# Minibinder substitutions against Pseudomonas RNA 3'-terminal-phosphate cyclase (ATP)

Target sequence: MGQDLILIDGTEGGGQVLRTALSLSMITGQAFRMTGIRGKRSRPGLLRQHLTAVRAAAEICGAKVLGAELNSTAIGFRPGAVKAGEYSFAIGTAGSTILVRRFRPIA

Starting binder: NKAAAEVVEKFKNSKPILGIYFMSKVKNATTKKEIEKAFKELEKNKDKLFPKISKKELEKQLEKTKIVADFMELIQ

This is the structural model for those sequences.
């Protein structure tokens, strides 16, 4: 079946609402759509750091993403399988790397 | 954070208990160490908490959650 889409209003929260939704989506496999992202902030929508977080989450779990661009106030996120591996993302003023590994030592 | 707690409730109403139970244990965690402690408690008590889950499925959920915990720590 088309999966039930979780609808989240992002107006009242900051980036933590987005971070929480991404994490729970990756853990549970449930897709979500968030609208009104950071709607009460002086600069609404996705800032660079939020966009990087969405793209990082998508790469780690092979997600289908809609609307993930700078200043967007709405996105859709449909996770696939979370995969161990090495990922590199530009976070902050210097590049950063997520080292995402399996629980067992040899991948 | 009240807004983040509302997000947790939306996911709990839509999906299987194991992932939601774990996220309820870590929703206020601020460090990787706190998240890892929650994982160890879940693993120690799995037969009491989730008697129907296979060992293989539990291991898969723990691996997935460890990966997501590393992600959460990076993006904070």
């Amino acid at each position: 079946m088309g999966q039930d889409l979780i609808l989240i209003d992002g107006t009242e929260g900051g980036g933590q609402v987005l971070r929480t939704a991404l994490s729970l989506s990756m853990i549970t496999g449930q897709a979500f759509r968030m609208t009104g992202i950071r709607g009460k902030r002086s600069r609404p929508g996705l800032l660079r750091q939020h966009l990087t977080a969405v793209r990082a989450a998508a790469e780690i779990c092979g997600a289908k993403v809609l609307g993930a661009e700078l200043n967007s106030t709405a996105i859709g996120f449909r996770p696939g399988a979370v995969k161990a591996g090495e990922y590199s993302f530009a976070i902050g003023t210097a590049g950063s790397t997520i080292l995402v590994r399996r629980f067992r030592p040899i991948a | 954070n009240k807004a983040a707690a509302e997000v947790v409730e939306k996911f709990k109403n839509s999906k299987p208990i194991l992932g939601i139970y774990f996220m309820s244990k870590v929703k206020n965690a601020t460090t990787k160490k706190e998240i890892e402690k929650a994982f160890k408690e879940l693993e120690k008590n799995k037969d009491k908490l989730f008697p129907k889950i296979s060992k293989k499925e539990l291991e898969k959920q723990l691996e997935k959650t460890k990966i997501v915990a590393d992600f959460m720590e990076l993006i904070q």

Nothing was tested at the bench: all structures and effects on binding are computed predictions.

## K66E

Binder Lys66, in helix 4, rested against target Phe103. Replacing it with glutamate left predicted binding essentially unchanged, and the starting design remained the baseline. Glu66 only grazed target Arg102 and Arg104, suggesting that neither the positive charge nor the Phe103 contact was essential.

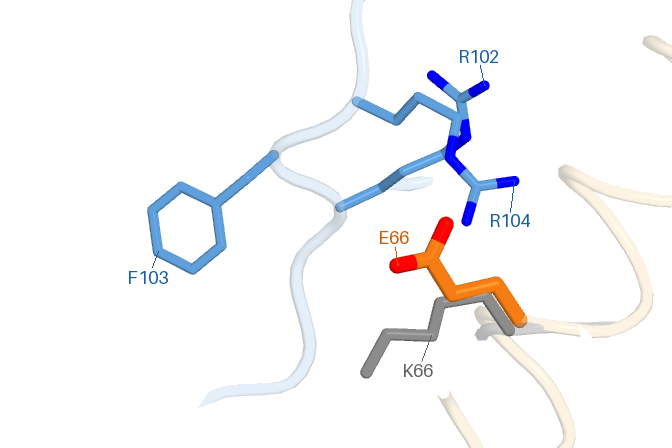
K66E near target Arg102, Phe103 and Arg104, with the old side chain gray, the new one orange and target residues blue. Here and below, any dashes link polar atoms that lie close in one sampled model; the text counts only contacts that most of the models share.

## L62S

Leu62, also in binder helix 4, had no persistent contact with the target. With serine there, predicted affinity held steady and the baseline stayed. Ser62 merely brushed target Ile106, so this position probably contributed little to the interface.

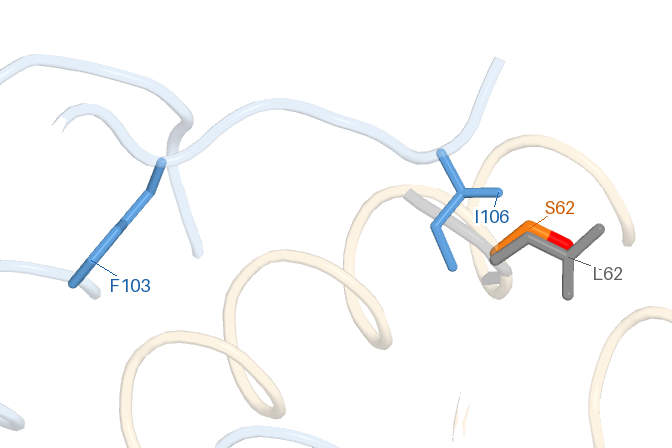
L62S with target Phe103 and Ile106.

## G19R/I75A

Binder Gly19, in helix 2, lay just within reach of target Ile27, while Ile75, in helix 4, leaned on target Arg19. The double mutant was predicted to impair binding and was set aside. Arg19 of the binder only skimmed target Ile27 and Thr28, and Ala75 still met the target arginine. Binder Phe11 lost its backbone hydrogen bond to target Gln30. Either added bulk at 19 or a smaller hydrophobic surface at 75 could have been responsible.

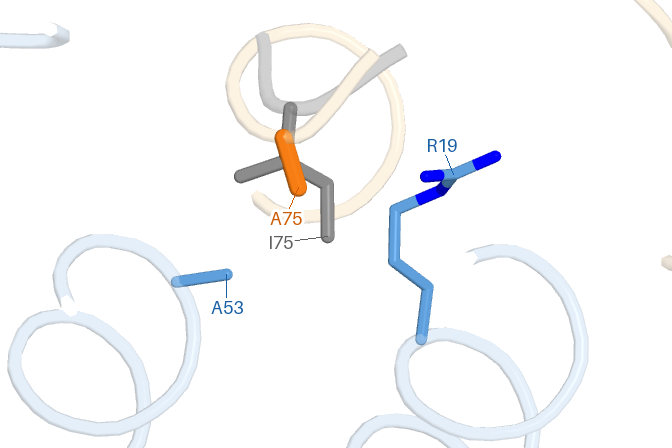
I75A with target Arg19 and Ala53.

## A3E

Ala3, early in binder helix 1, made glancing contact with target Gly13 and Val17. Glutamate raised predicted affinity greatly, and this mutant became the baseline. Glu3 lay against target Glu12 and Gly13, while binder Phe11 and Ser14 gained contact with target Thr28. Like charges normally repel, so proximity to Glu12 does not readily explain the gain. The longer side chain may have reseated the helix, and an acidic residue generally suits a helix's N-terminal end.

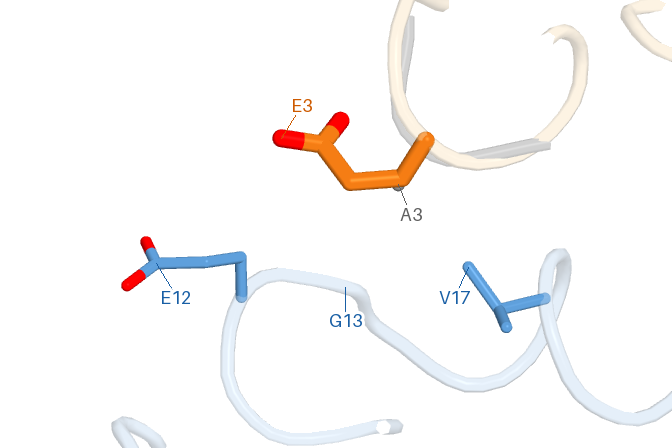
A3E with target Glu12, Gly13 and Val17.

## E43H/E63L

In the binder, Glu43 of helix 3 grazed target Ile106, and Glu63 of helix 4 sat against target Pro105 and Ile106. The modelled interface deteriorated sharply with histidine and leucine in their places, so neither was kept. His43 made no lasting contact, and Leu63 only brushed its predecessor's partners. A greasier side chain did not bring closer packing here, though the two effects could not be separated.

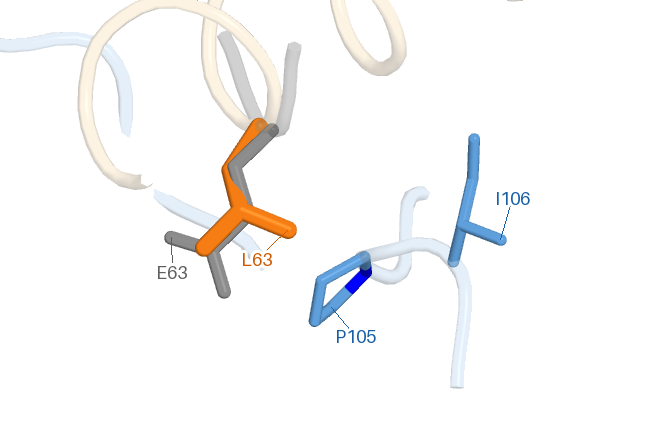
E63L with target Pro105 and Ile106.

## K66Q/F71Y

Binder Lys66 touched target Ile106 in this baseline, and Phe71, in helix 4, occupied a hydrophobic pocket of target Leu22, Met26, Ala56, Ala57 and Ile60. Predicted binding was much weaker for this mutant, which was dropped. Gln66 met target Phe103. Tyr71 hydrogen-bonded to the backbone of target Ala53 but lost Leu22. Burying a hydroxyl may have cost more than the bond returned, although K66Q could also have contributed.

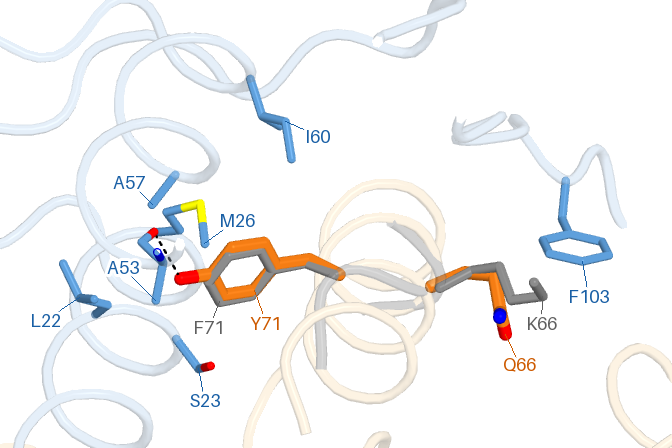
F71Y/K66Q with target Leu22, Met26, Ala53, Ala57, Ile60 and Phe103.

## F71T/I75Y

This mutant changed binder Phe71, in the same pocket, and Ile75, which contacted target Arg19 and Ala53. It was predicted to destabilize the complex severely and was not retained. Thr71 reached only target Ile60, whereas Tyr75 kept both partners and added a backbone hydrogen bond to Arg19. The largely emptied pocket was the likelier cause, though neither substitution was tried alone.

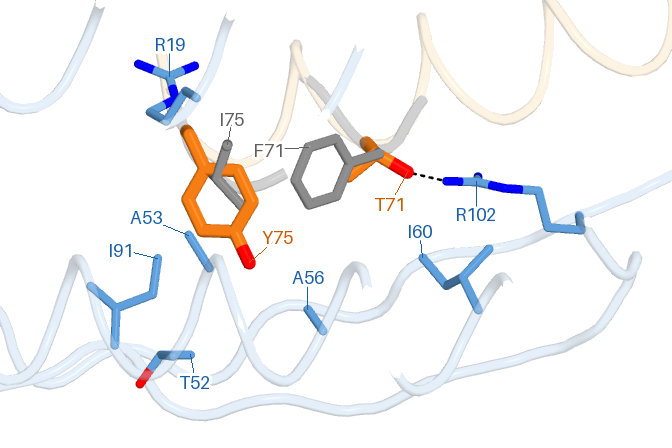
F71T/I75Y with target Arg19, Ala53, Ala56 and Ile60.

## G19N/N28K

Binder Gly19 and the loop residue Asn28 had only faint contacts, with target Ile27 and Gln16 respectively. Predicted affinity fell steeply with the two substitutions, and the baseline stood. Lys28 found no stable partner. Asn19 pressed against target Thr28, which binder Phe11 and Ser14 no longer touched, so the new side chain may have displaced its neighbours. The loop change might have mattered too.

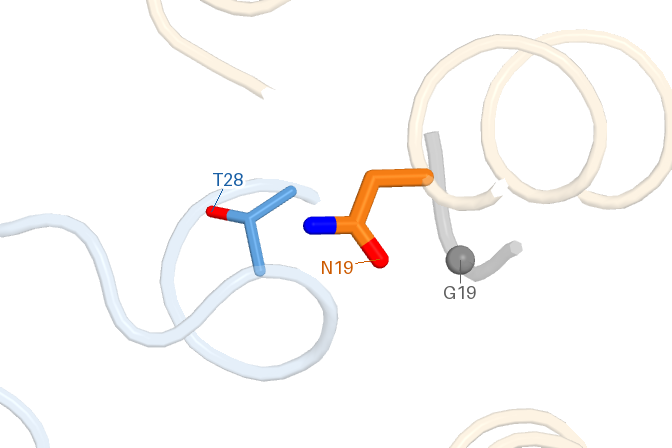
G19N with target Thr28, the old binder superimposed on the new pose.

## V8I

Val8, in binder helix 1, lay against target Leu24. Isoleucine made no appreciable difference to predicted binding and was not adopted. Ile8 kept the same partner, suggesting room for an extra methylene but no reward for it.

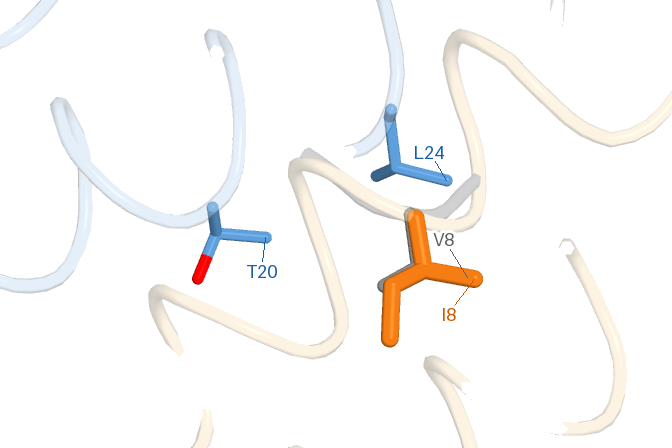
V8I with target Thr20 and Leu24.

## N1Q/A4P

At the binder's N-terminus, Asn1 brushed target Gln16, and Ala4 lightly touched target Val17 and Thr20. The pair was predicted to improve binding and joined A3E in the new baseline. Gln1 remained marginal, while Pro4 settled against Gln16. Further away, the binder's Ala29 backbone gained hydrogen bonds to target Gln16 and Arg19, and binder Gln76 gained one to Arg19. Proline fits well in a helix's first turn and may have steadied this end, but its effect was not isolated.

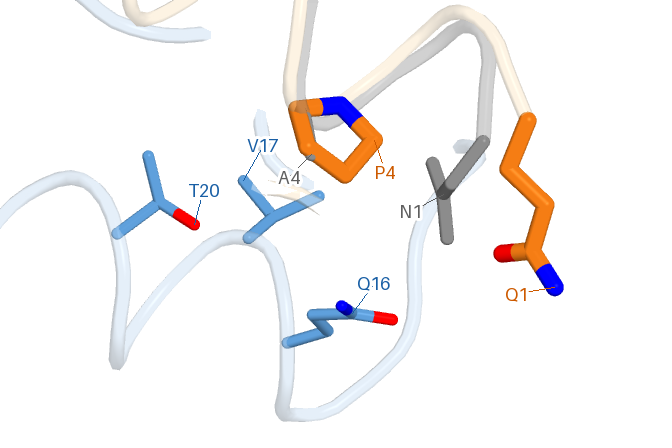
A4P/N1Q with target Gln16, Val17 and Thr20.

## E63Q/V68K

In binder helix 4, Glu63 contacted target Phe103 and Pro105, and Val68 nestled among target Ser23, Met26 and Ile27. Predicted binding was far weaker after these substitutions, which were discarded. The mutant could not be placed reliably on the target, so its contacts were unknown. Forcing a charged lysine into a mostly nonpolar patch was a plausible cause, without ruling out E63Q.

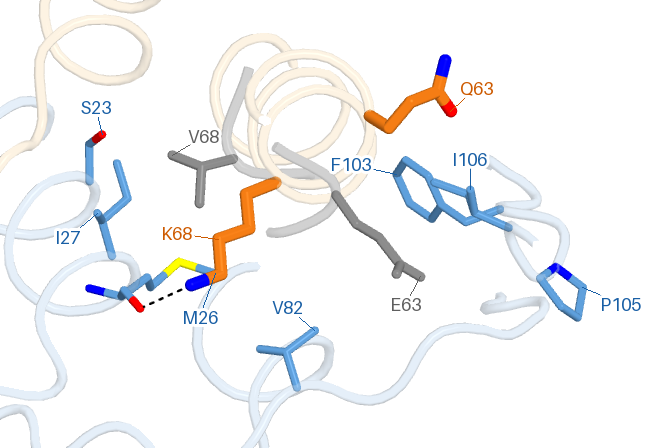
V68K/E63Q with target Ser23, Met26, Ile27, Phe103 and Pro105.

## G19Y

Binder Gly19, still only grazing target Ile27, was changed to tyrosine. The modelled interface deteriorated greatly, leaving the baseline in place. Tyr19 did lie against Ile27, but binder Pro16 lost that contact, Phe11 lost target Thr28, and Ser14 lost its hydrogen bond to target Gln30. A side chain here appeared to interfere with the close approach of neighbouring residues.

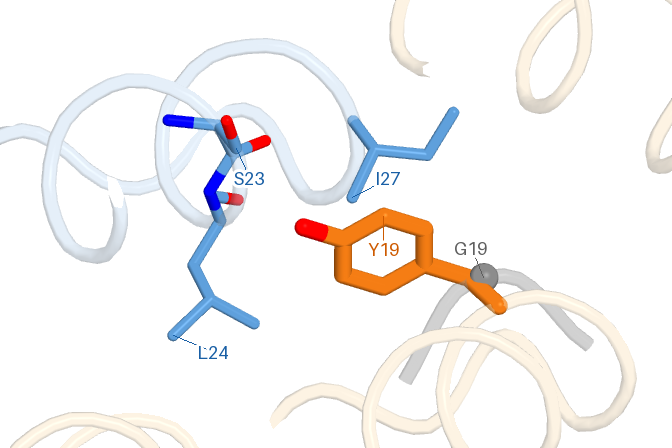
G19Y with target Ser23, Leu24 and Ile27.

## K64M

Lys64, in binder helix 4, touched target Ile27 and Val82 and hydrogen-bonded to the Ile27 backbone. With methionine, predicted affinity decreased, so lysine stayed. Met64 retained only Val82, and binder Ile67 came away from target Val82 and Ala84. Methionine mimics lysine's aliphatic stem but lacks the amino group that probably anchored this stretch.

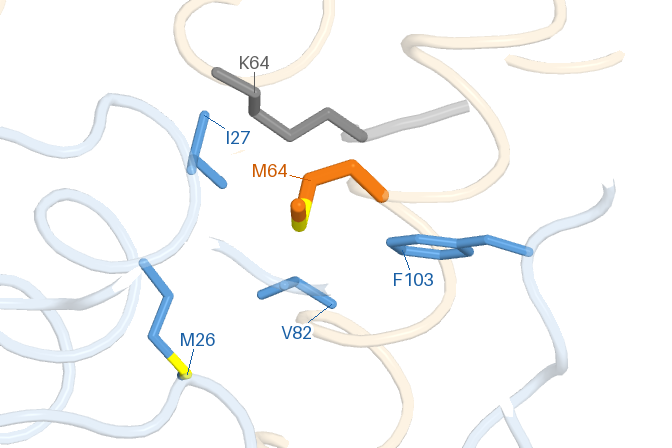
K64M with target Met26, Ile27, Val82 and Phe103.

## I75L/Q76M

At the binder's C-terminus, Ile75 contacted target Arg19 and Ala53, and Gln76 hydrogen-bonded to Arg19. The mutant's predicted binding was about the same, and the baseline was kept. Leu75 preserved both contacts, while Met76 had no consistent partner. The terminal hydrogen bond therefore seemed dispensable.

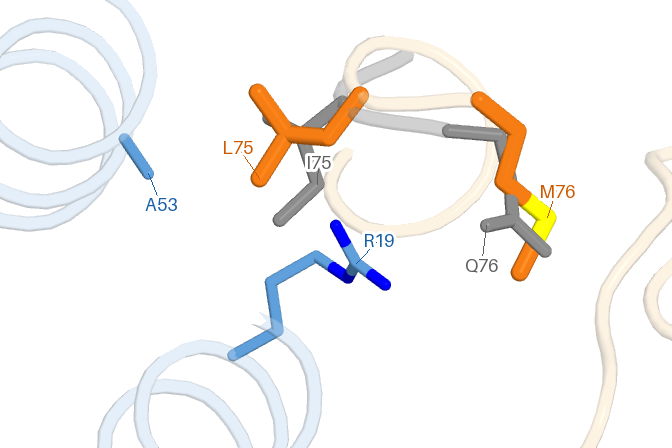
I75L/Q76M with target Arg19 and Ala53.

## K66L

Binder Lys66, lying against target Phe103 in this baseline, became leucine. This was predicted to impair binding heavily and was not carried forward. Leu66 only skimmed target Ile106, and several distant helix 1 contacts disappeared. Glutamate had also given up Phe103 without penalty, so that loss alone explains little. This edge position may prefer a charged side chain.

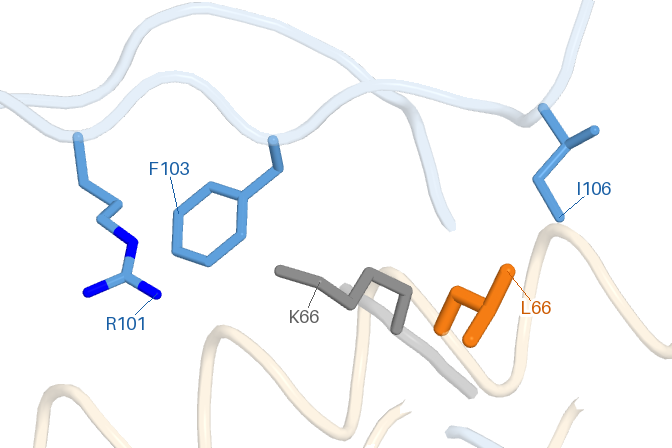
K66L with target Arg101, Phe103 and Ile106.

## S14H/G19A

Ser14, in a binder loop, touched target Thr28 and hydrogen-bonded to target Gln30, while binder Gly19 sat close to target Ile27. Together the substitutions were predicted to destabilize the complex markedly, and both were rejected. No trustworthy binding arrangement emerged. Each added bulk near the same target helix end, so crowding was possible, but their shares were unresolved.

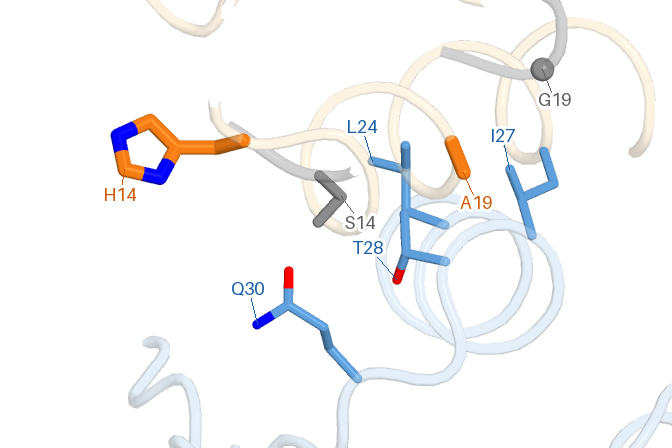
S14H/G19A with target Leu24, Ile27, Thr28 and Gln30, the mutant overlaid on the earlier design's pose.

## A29Y

The backbone of binder loop residue Ala29 hydrogen-bonded to target Gln16 and Arg19. Tyrosine caused a large drop in predicted affinity, and the baseline remained. Tyr29 lost both bonds and only grazed target Thr20. The bulky ring probably kept the loop from its former position.

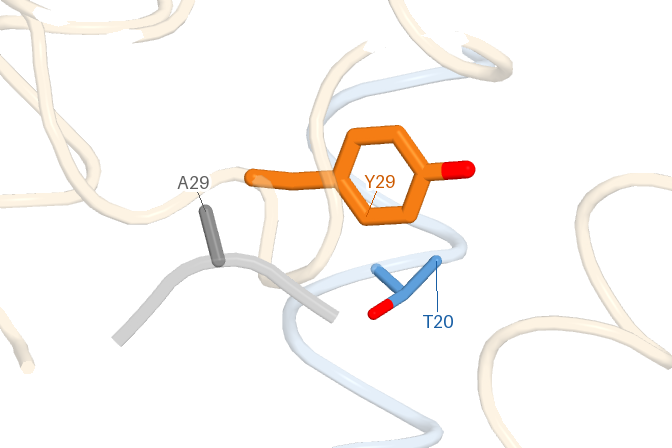
A29Y with target Thr20, the old binder superimposed on the new pose.

## A29L/F71M

This mutant altered binder Ala29, with its backbone bonds to target Gln16 and Arg19, and Phe71, whose pocket now included target Ala53. Predicted binding was much weaker, and the mutant was not kept. Leu29 shifted to target Leu24, with a backbone hydrogen bond to Ser23. Met71 stayed in the pocket but lost target Leu22 and Ala53. A displaced loop, a less completely filled pocket or both could account for the result.

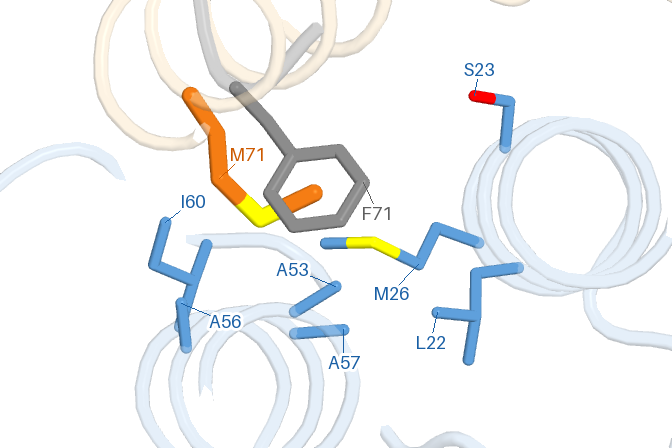
F71M with target Leu22, Met26, Ala53, Ala56, Ala57 and Ile60.

## Overall design

The best design carried N1Q/A3E/A4P. Its predicted binding was far stronger than that of the starting binder, and its interface was modelled with confidence.

Final binder: QKEPAEVVEKFKNSKPILGIYFMSKVKNATTKKEIEKAFKELEKNKDKLFPKISKKELEKQLEKTKIVADFMELIQ

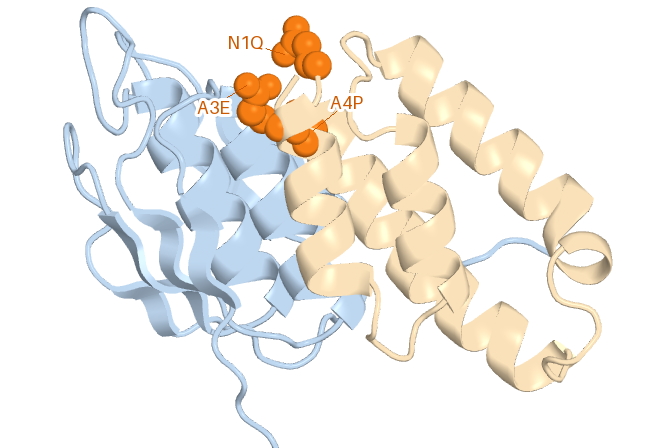
The whole final complex, with the target pale blue, the binder pale orange and side chains that differ from the start as orange spheres.

## What the target wants from a binder

The predictions favored a hydrophobic core around the target helix spanning Gln16 to Thr28. Binder Val7, Val8, Phe11, Met23 and Val68 covered it, with isoleucine equally acceptable at 8. Binder Phe71 filled the pocket between target Leu22, Met26 and the Ala53–Ile60 helix. Every mutant replacing it fared much worse, though each carried a second substitution. Position 75 accepted isoleucine or leucine.

Around that core, the models preferred binder Glu3 beside target Glu12 and Gly13, the Gln1/Pro4 pair near target Gln16, and Lys64 for its hydrogen bond to the target Ile27 backbone. They also favored glycine at binder position 19 and alanine at 29, where close approach apparently mattered more than added surface. Positions 62 and 76 seemed permissive, and 66 took lysine or glutamate.

The predictions argued against bulk at binder positions 19 and 29, methionine at 64 and leucine at 66. On the less direct evidence of double mutants, they also disfavored polar residues at 71, a charge at 68, enlarging Ser14 and replacing Glu63.